How can a nanobody grip a site built largely of leucine, alanine, proline and phenylalanine, with charged glutamate and lysine among them? It must cover nonpolar surface without stranding polar groups away from water. Here the site spans helices and neighbouring loops of a putative epoxide hydrolase from Erythrobacteraceae.

Target: MRKPEDVVDAMIAACNARDIESALACFDEDVFYHNVPLEPVTGHAGVRAVLEPFLGAAQEVDWVVHKSVSNGVDCVMNERTDRFLMPKGWAEMPVMGVFEVKDGKISAWRDYFDLAAAKPLLEG

Starting nanobody: EVQLVESGGGLVQTGGSLRLSCTASGSNSNLDIMGWYRQVPGTQYELVAGILTPNFLLYEDSVKGRFTISRDNAKNTLYLQMNSLKPEDTGMYYCAGRRSGGTPRSWGQGTQVTVSS

The predicted pose of the binder on its target:
């Protein structure tokens, strides 16, 4: 059985590869995904509607985990910088993530960030 | 190639409202990421409002609560509802958008918004 942190790491690696199908495989069918400044979404269809445009907006994706902690059972929290290569250069979004993991799948994902940090994705 | 055509600009008094429209046409006109940008003379373009994903809308701080961006995919049209207009909102407003994958933005020709005292 994979540790909760390994499931989250696999999902981030899939995002860095811009491989939406591998990323979706890390989530429970009823996953709750909340970019906290925005409205939440649920399920694989909801996650795809958010992640696919995010990953597709950039030439390269480089989500860098700075620190990660886990209770070893069902919860992971990480501090990261989500970096996106735009035509004008790298855009960086500092993010705190909270993940709940059940039966080897991410069942909830909440990202906390300053919404204004997303402007370069629309400007660059 | 995509063509973006803005409309709805004009002269309005302080406190008034305008609704800008931007219609995309031509090949590759199904743009994924779209926004409204403005430029006052002698300044750089600034984002006014944008749509990154269907549920990820972004507004410049100075327009929050006054402007609303929306999109009608069936009409291939992006809107900007501008309420409580101020003289500082005067400028040329451009619609711009792109397909996913980091492609360069396509720009409209702009529509003038002038807000008088």
């Amino acid at each position: 059985m994979r540790k909760p942190e390994d499931v989250v790491d696999a999902m981030i690696a899939a995002c860095n590869a811009r491989d939406i199908e591998s990323a979706l495989a890390c989530f429970d069918e009823d996953v709750f995904y909340h970019n906290v400044p925005l409205e939440p979404v649920t399920g694989h269809a909801g996650v795809r509607a958010v992640l696919e445009p995010f990953l597709g907006a950039a030439q390269e994706v480089d989500w860098v985990v700075h620190k990660s902690v886990s209770n070893g059972v069902d919860c992971v929290m990480n501090e990261r910088t989500d970096r996106f290569l735009m035509p004008k250069g790298w855009a960086e979004m500092p993010v705190m993530g909270v993940f709940e993991v059940k039966d080897g799948k991410i069942s909830a994902w909440r990202d906390y960030f300053d919404l204004a940090a997303a402007k370069p994705l629309l400007e660059g | 190639e995509v063509q973006l055509v803005e409309s709805g600009g004009g002269l309005v008094q302080t406190g008034g409202s305008l609704r800008l429209s931007c219609t995309a046409s031509g090949s590759n006109s199904n743009l994924d990421i779209m926004g409204w940008y403005r430029q006052v003379p002698g300044t750089q373009y600034e984002l006014v409002a944008g749509i990154l994903t269907p549920n990820f809308l972004l507004y410049e701080d100075s327009v929050k609560g006054r402007f609303t961006i929306s999109r009608d995919n069936a009409k291939n049209t992006l809107y900007l509802q501008m309420n409580s207009l101020k003289p500082e909102d005067t400028g040329m407003y451009y619609c711009a958008g792109r397909r996913s994958g980091g492609t360069p933005r396509s720009w409209g020709q702009g529509t003038q918004v002038t807000v008088s005292s």

The structures, and each verdict on whether a change helps, harms or preserves binding, come from computation rather than measurement. Numbering runs sequentially along each chain, not by an antibody scheme. Every substitution is made in the nanobody, and each mutant is built from and compared with the current lead, initially the starting sequence.

Problem: What does Leu57 to Tyr do in CDR2?

Solution: The substitution is predicted to be neutral. Either side chain only grazes the target's Leu38 and Leu115, so the ring finds nothing new to hold. Leu57 stays.

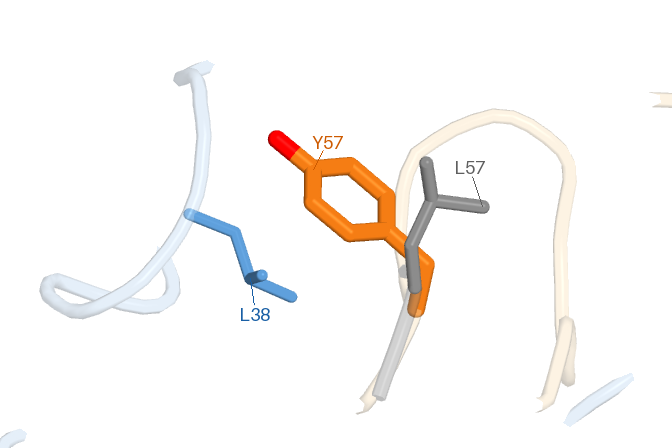
Leu57 to Tyr near the target's Leu38, with the old side chain gray, the new one orange and target residues blue. The close-ups each come from a single predicted structure, whose polar contacts are dashed; a bond that most other predictions lack is treated as absent in the text.

Problem: How do Ser100 to Thr and Gly102 to Gln fare together in CDR3?

Solution: The pair is predicted to be deleterious and is dropped. Ser100 rests against the target's Gly56, and Gly102 forms backbone hydrogen bonds with Gly56 and Ala57. The mutant cannot be placed reliably, so the cause is unclear.

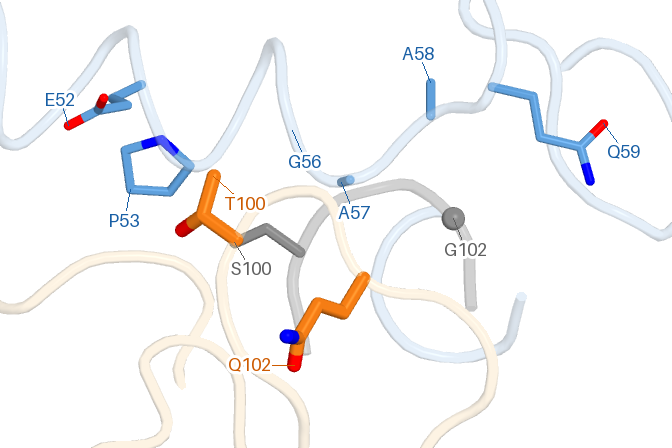
Ser100 to Thr and Gly102 to Gln, with the target's Glu52, Pro53, Gly56 and Ala57.

Problem: What follows from Thr103 to Leu in CDR3?

Solution: A beneficial effect is predicted, and this mutant becomes the current lead. Threonine has no lasting partner, while leucine brushes the target's Pro87. Nanobody residues Asp32, Ile33 and Thr53 also gain packing against Pro53, Leu122 and Phe54, respectively, suggesting a largely indirect benefit.

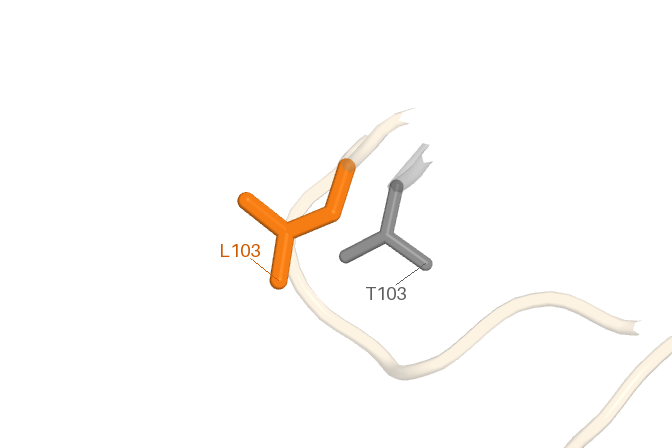
Thr103 to Leu, with no target residue near enough to draw.

Problem: What happens with Thr53 to Gly and Phe56 to Leu in CDR2, plus Arg105 to Asn in CDR3?

Solution: The combination is predicted to be strongly beneficial and is carried forward. Threonine packs against the target's Val50, Pro53 and Phe54, whereas glycine only skims Pro53. Leu56 keeps the target's Leu38, Phe54 and Leu115 but releases Phe113 and Ala118. Asn105 gives up arginine's hydrogen bonds to the Leu122 and Glu123 backbone, but removes a positive charge near the target's Lys88.

Smaller side chains may let CDR2 settle, since its Leu52 now reaches Pro53 and its Pro54 reaches Val50. Reduced repulsion may also help, but no substitution can be credited alone.

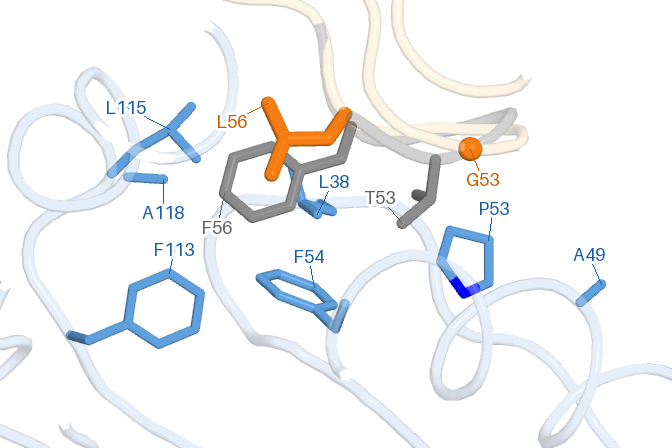
Phe56 to Leu and Thr53 to Gly, with the target's Leu38, Pro53, Phe54 and Leu115.

Problem: How does Asp32 to Lys in CDR1 combine with Leu57 to Ile?

Solution: The prediction is strongly deleterious, so neither is kept. Position 32 has no steady partner before or after, and position 57 remains marginal. Elsewhere, the nanobody's Arg98 and Ser100 lose hydrogen bonds to the backbone of Ala57 and Glu52, hinting at a disturbed CDR3.

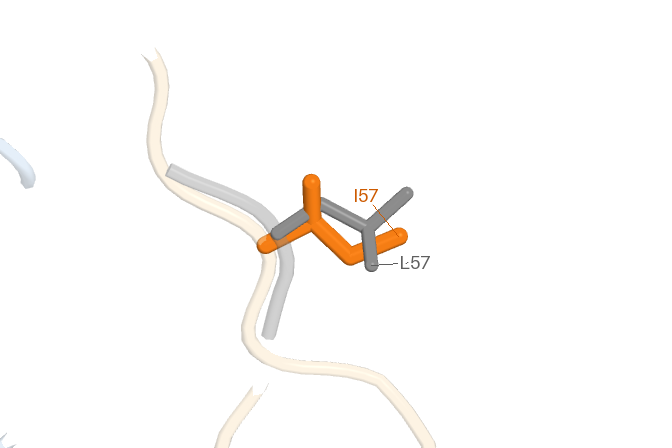
Leu57 to Ile, with no target residue within drawing range.

Problem: What comes of Pro54 to Met in CDR2 with Gly101 to Leu in CDR3?

Solution: Together they are predicted to be strongly deleterious, and the current lead stands. Met54 keeps the target's Ala49 but loses Val50. Leu101 reaches the target's Phe54, Gln59, Phe84 and Leu121, but glycine's backbone hydrogen bond to Gly56 disappears, as does the bond from the nanobody's Arg98 to Ala57. The added packing apparently cannot repay these losses.

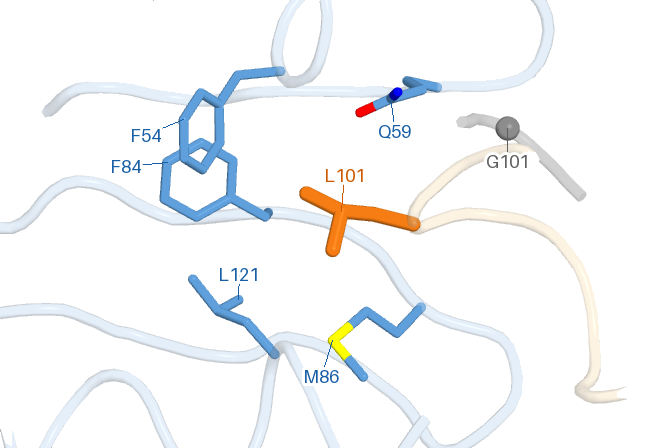
Gly101 to Leu, with the old binder overlaid on the new pose beside the target's Phe54, Gln59, Phe84 and Leu121.

Problem: What is the effect of Leu52 to Asp in CDR2 with Asn105 to Gln?

Solution: A large deleterious effect is predicted, and both are discarded. No dependable pose emerges. Leu52 lies against the target's Pro53, Phe54 and Leu121, where burying a carboxylate would probably be costly. Asn105 makes only light contact, but its share is not isolated.

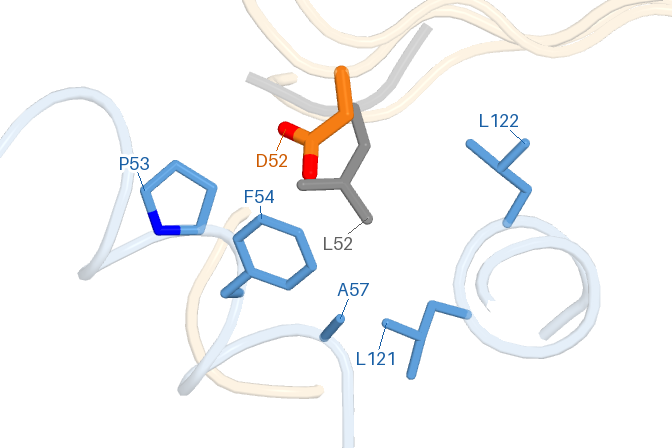
Leu52 to Asp, overlaid on the earlier pose with the target's Pro53, Phe54 and Leu121.

Problem: What does Asp32 to Lys do alone?

Solution: It is predicted to be strongly deleterious and is rejected. Unlike aspartate, lysine grazes the target's Glu52, yet the nanobody's Arg98 and Ser100 again lose their hydrogen bonds to Ala57 and Glu52. This charge reversal could account for the earlier result with Ile57, though the contacts do not show how it acts.

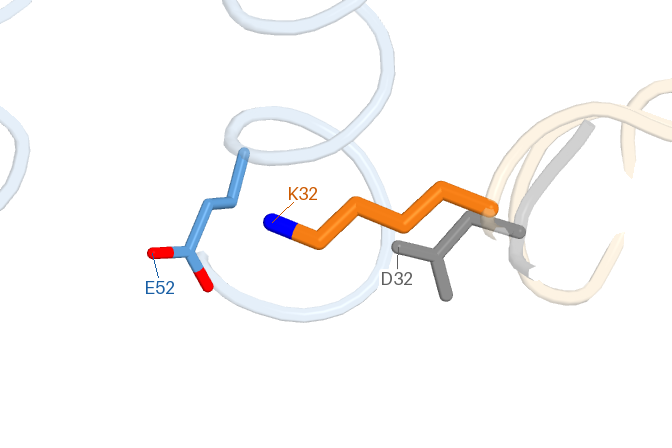
Asp32 to Lys beside the target's Glu52.

Problem: How do Leu58 to Pro in CDR2 and Arg98 to Ile in CDR3 fare?

Solution: Strongly deleterious is the prediction, leaving the current lead unchanged. Leu58 covers the target's Leu115, Ala118, Lys119 and Leu122, while Arg98 hydrogen-bonds to the backbone of Ala57, Leu121 and Leu122. Isoleucine's side chain cannot donate such bonds, and proline may distort the backbone. Without a credible pose, these explanations remain inferences.

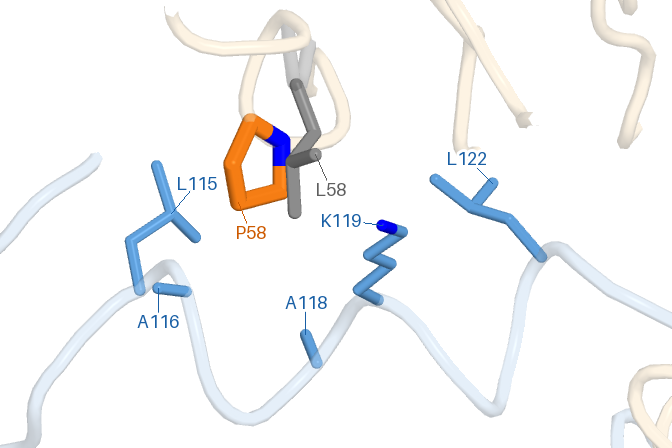
Leu58 to Pro, overlaid on the earlier pose with the target's Leu115, Ala118, Lys119 and Leu122.

Problem: What follows from Ser100 to Arg with Gly102 to Val?

Solution: This mutant is predicted to be beneficial and becomes the current lead. Serine hydrogen-bonds to the backbone of the target's Glu52. Arginine instead forms a salt bridge with Glu52 and lies along Pro53 and Gly56, and the nanobody's Asn105 gains a hydrogen bond to the Leu122 backbone. Position 102 has no steady partner before or after, so arginine is the likelier contributor, though it is not tested alone.

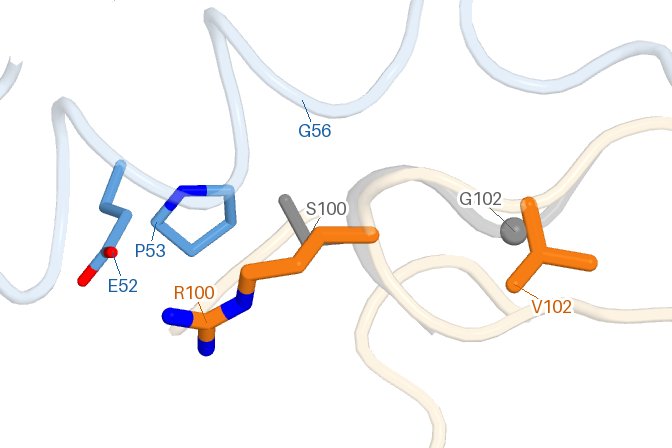
Ser100 to Arg and Gly102 to Val, with the target's Glu52, Pro53 and Gly56.

Problem: What happens with Ile33 to His in CDR1 and Leu52 to Trp?

Solution: The pair is predicted to be strongly deleterious and is set aside. Ile33 packs against the target's Ala57 and Leu122, and Leu52 against Pro53, Phe54 and Leu121. Rigid rings may fit these spaces poorly, but no trustworthy pose is available to check.

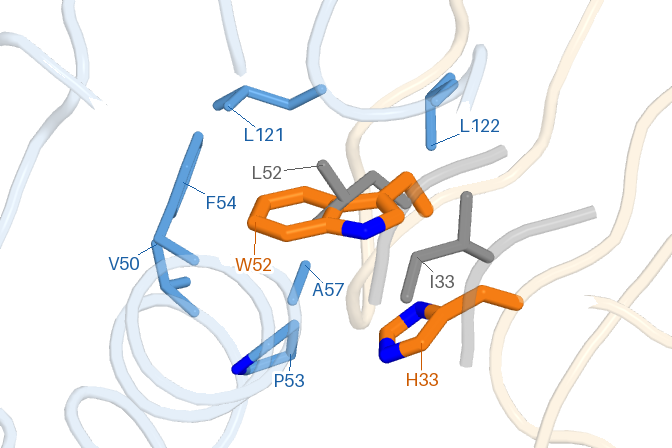
Leu52 to Trp and Ile33 to His, with the target's Pro53, Phe54, Ala57, Leu121 and Leu122.

Problem: How does Ile33 to Trp combine with Leu56 to Val?

Solution: The modelled effect is strongly deleterious, and neither is retained. The mutant's placement is uncertain. Tryptophan may crowd the target's Ala57 and Leu122, or valine may fall short of Leu38 and Leu115, which leucine reaches.

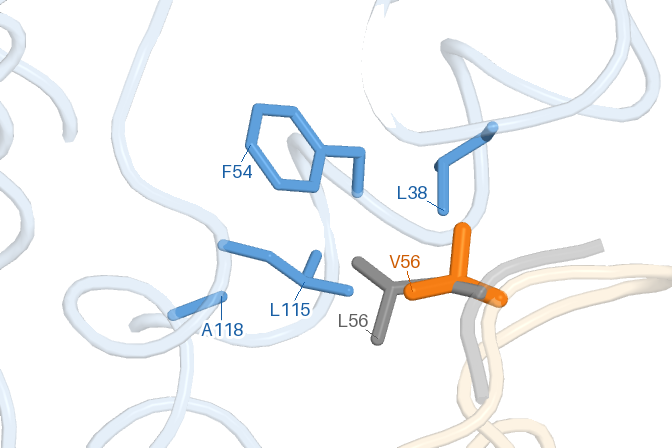
Leu56 to Val, overlaid on the earlier pose with the target's Leu38, Phe54, Leu115 and Ala118.

Problem: What comes of Leu52 to Phe, Leu58 to Glu and Arg100 to Asp?

Solution: The set is predicted to be strongly deleterious and goes no further. No reliable pose is found, and each substitution is suspect. Phe52 changes the shape presented to the target's Phe54 and Leu121, Glu58 brings charge to its Leu122, and Asp100 would repel Glu52 where arginine pairs with it.

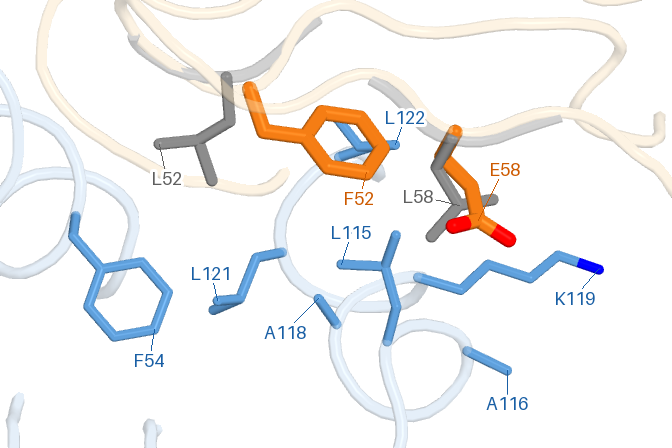
Leu52 to Phe and Leu58 to Glu, overlaid on the earlier pose with the target's Phe54, Lys119, Leu121 and Leu122.

Problem: What does Leu57 to Asp do?

Solution: The prediction is strongly deleterious, so leucine stays. Its faint contact with the target's Leu115 vanishes, and the nanobody's Leu52 shifts from Pro53 toward Leu122 while its Pro54 leaves Ala49. Since tyrosine is tolerated, a large, mostly nonpolar residue here may support the shape of CDR2.

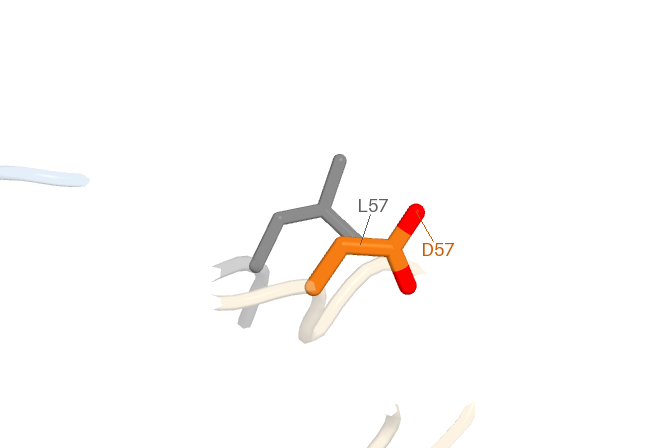
Leu57 to Asp, with no target residue close enough to show.

Problem: What is the effect of Gly53 to Lys?

Solution: This substitution is predicted to be strongly deleterious and is dropped. Glycine just touches the target's Pro53, and the mutant has no convincing pose. Threonine can sit here, but long, charged lysine probably suits this nonpolar helix face poorly.

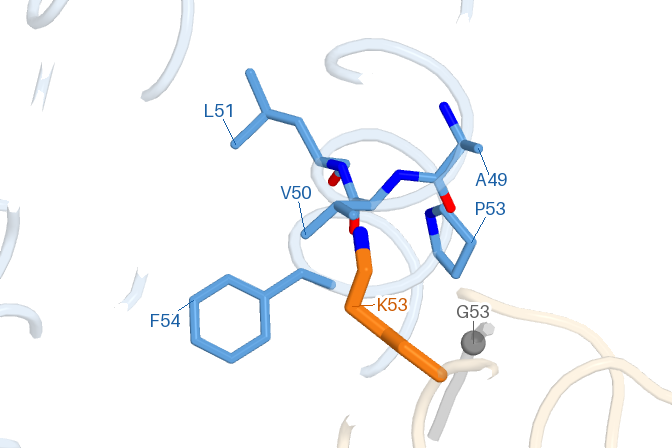
Gly53 to Lys, overlaid on the earlier pose with the target's Ala49, Val50, Pro53 and Phe54.

Problem: How do Leu58 to Tyr and Asn105 to Thr fare?

Solution: They are predicted to be strongly deleterious, and the current lead holds. Tyrosine preserves packing against the target's Lys119 and Leu122. However, Thr105 loses asparagine's hydrogen bond to the Leu122 backbone, and the nanobody's Tyr37 loses its own. Either substitution could be responsible for loosening this anchor.

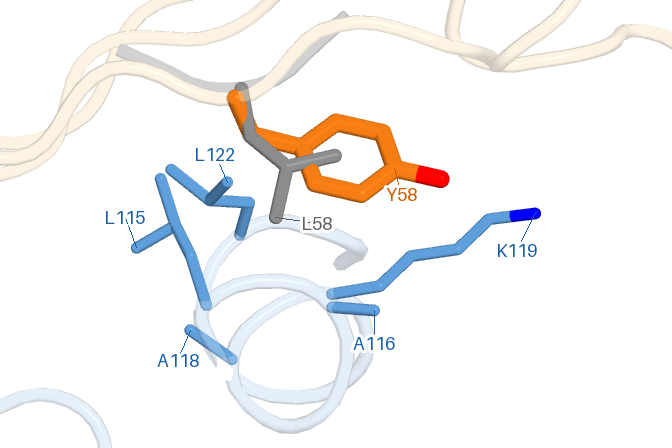
Leu58 to Tyr, with the target's Leu115, Ala118, Lys119 and Leu122.

Problem: What follows from Ile33 to Val with Arg100 to Lys?

Solution: A strongly deleterious effect is predicted, and neither is adopted. Valine keeps the target's Leu122 but loses Ala57. Lysine retains the Glu52 salt bridge and Gly56 contact but loses Pro53. Packing therefore appears to matter even when charge is conserved.

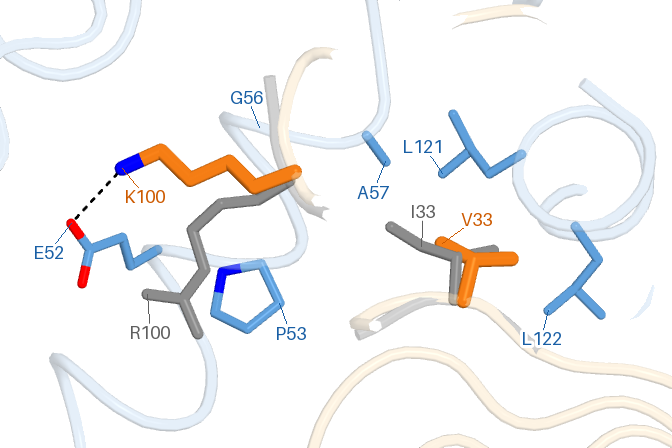
Arg100 to Lys and Ile33 to Val, with the target's Glu52, Pro53, Gly56, Ala57 and Leu122.

The best design carries Thr53 to Gly, Phe56 to Leu, Ser100 to Arg, Gly102 to Val, Thr103 to Leu and Arg105 to Asn. It is predicted to be far better than the start, with a confidently modelled interface.

Final nanobody: EVQLVESGGGLVQTGGSLRLSCTASGSNSNLDIMGWYRQVPGTQYELVAGILGPNLLLYEDSVKGRFTISRDNAKNTLYLQMNSLKPEDTGMYYCAGRRRGVLPNSWGQGTQVTVSS

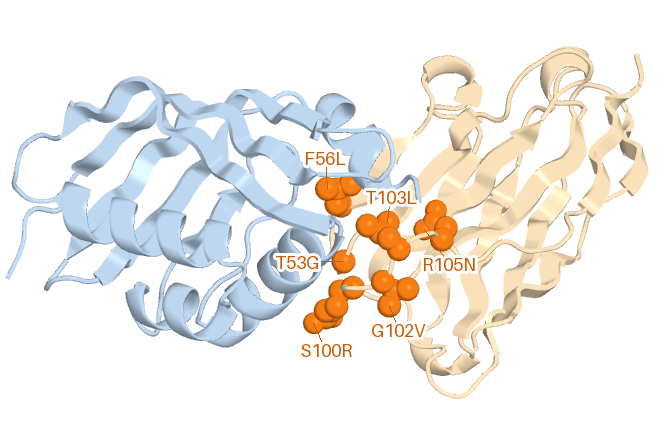
The whole final complex, with the target pale blue, the binder pale orange and side chains that differ from the start as orange spheres.

For this target, the predictions favor medium-sized aliphatic side chains on the nonpolar surface. The nanobody's Ile33 and Leu52 cover the region around Pro53, Phe54, Ala57, Leu121 and Leu122. Its Leu56 meets Leu38 and Leu115, its Leu47 and Leu58 meet Lys119 and Leu122, and its Leu103 meets Ala58, Gln59 and Pro87. Compact Gly53 and Pro54 let CDR2 lie against the target's helix.

The favored polar contacts mostly address the target's backbone: Tyr37, Arg98 and Asn105 bond to Leu122, Arg98 also to Ala57 and Leu121, Asn55 to Glu39, and Gly101 to Gly56. Arg100 supplies both charge and packing at the target's Glu52.

In the nanobody, the predictions argue against lysine at 32 or 53 and aspartate at 57. Less directly, because substitutions came together, they disfavor rings or shortening at 33, rings or charge at 52, and trading backbone hydrogen bonds for extra bulk.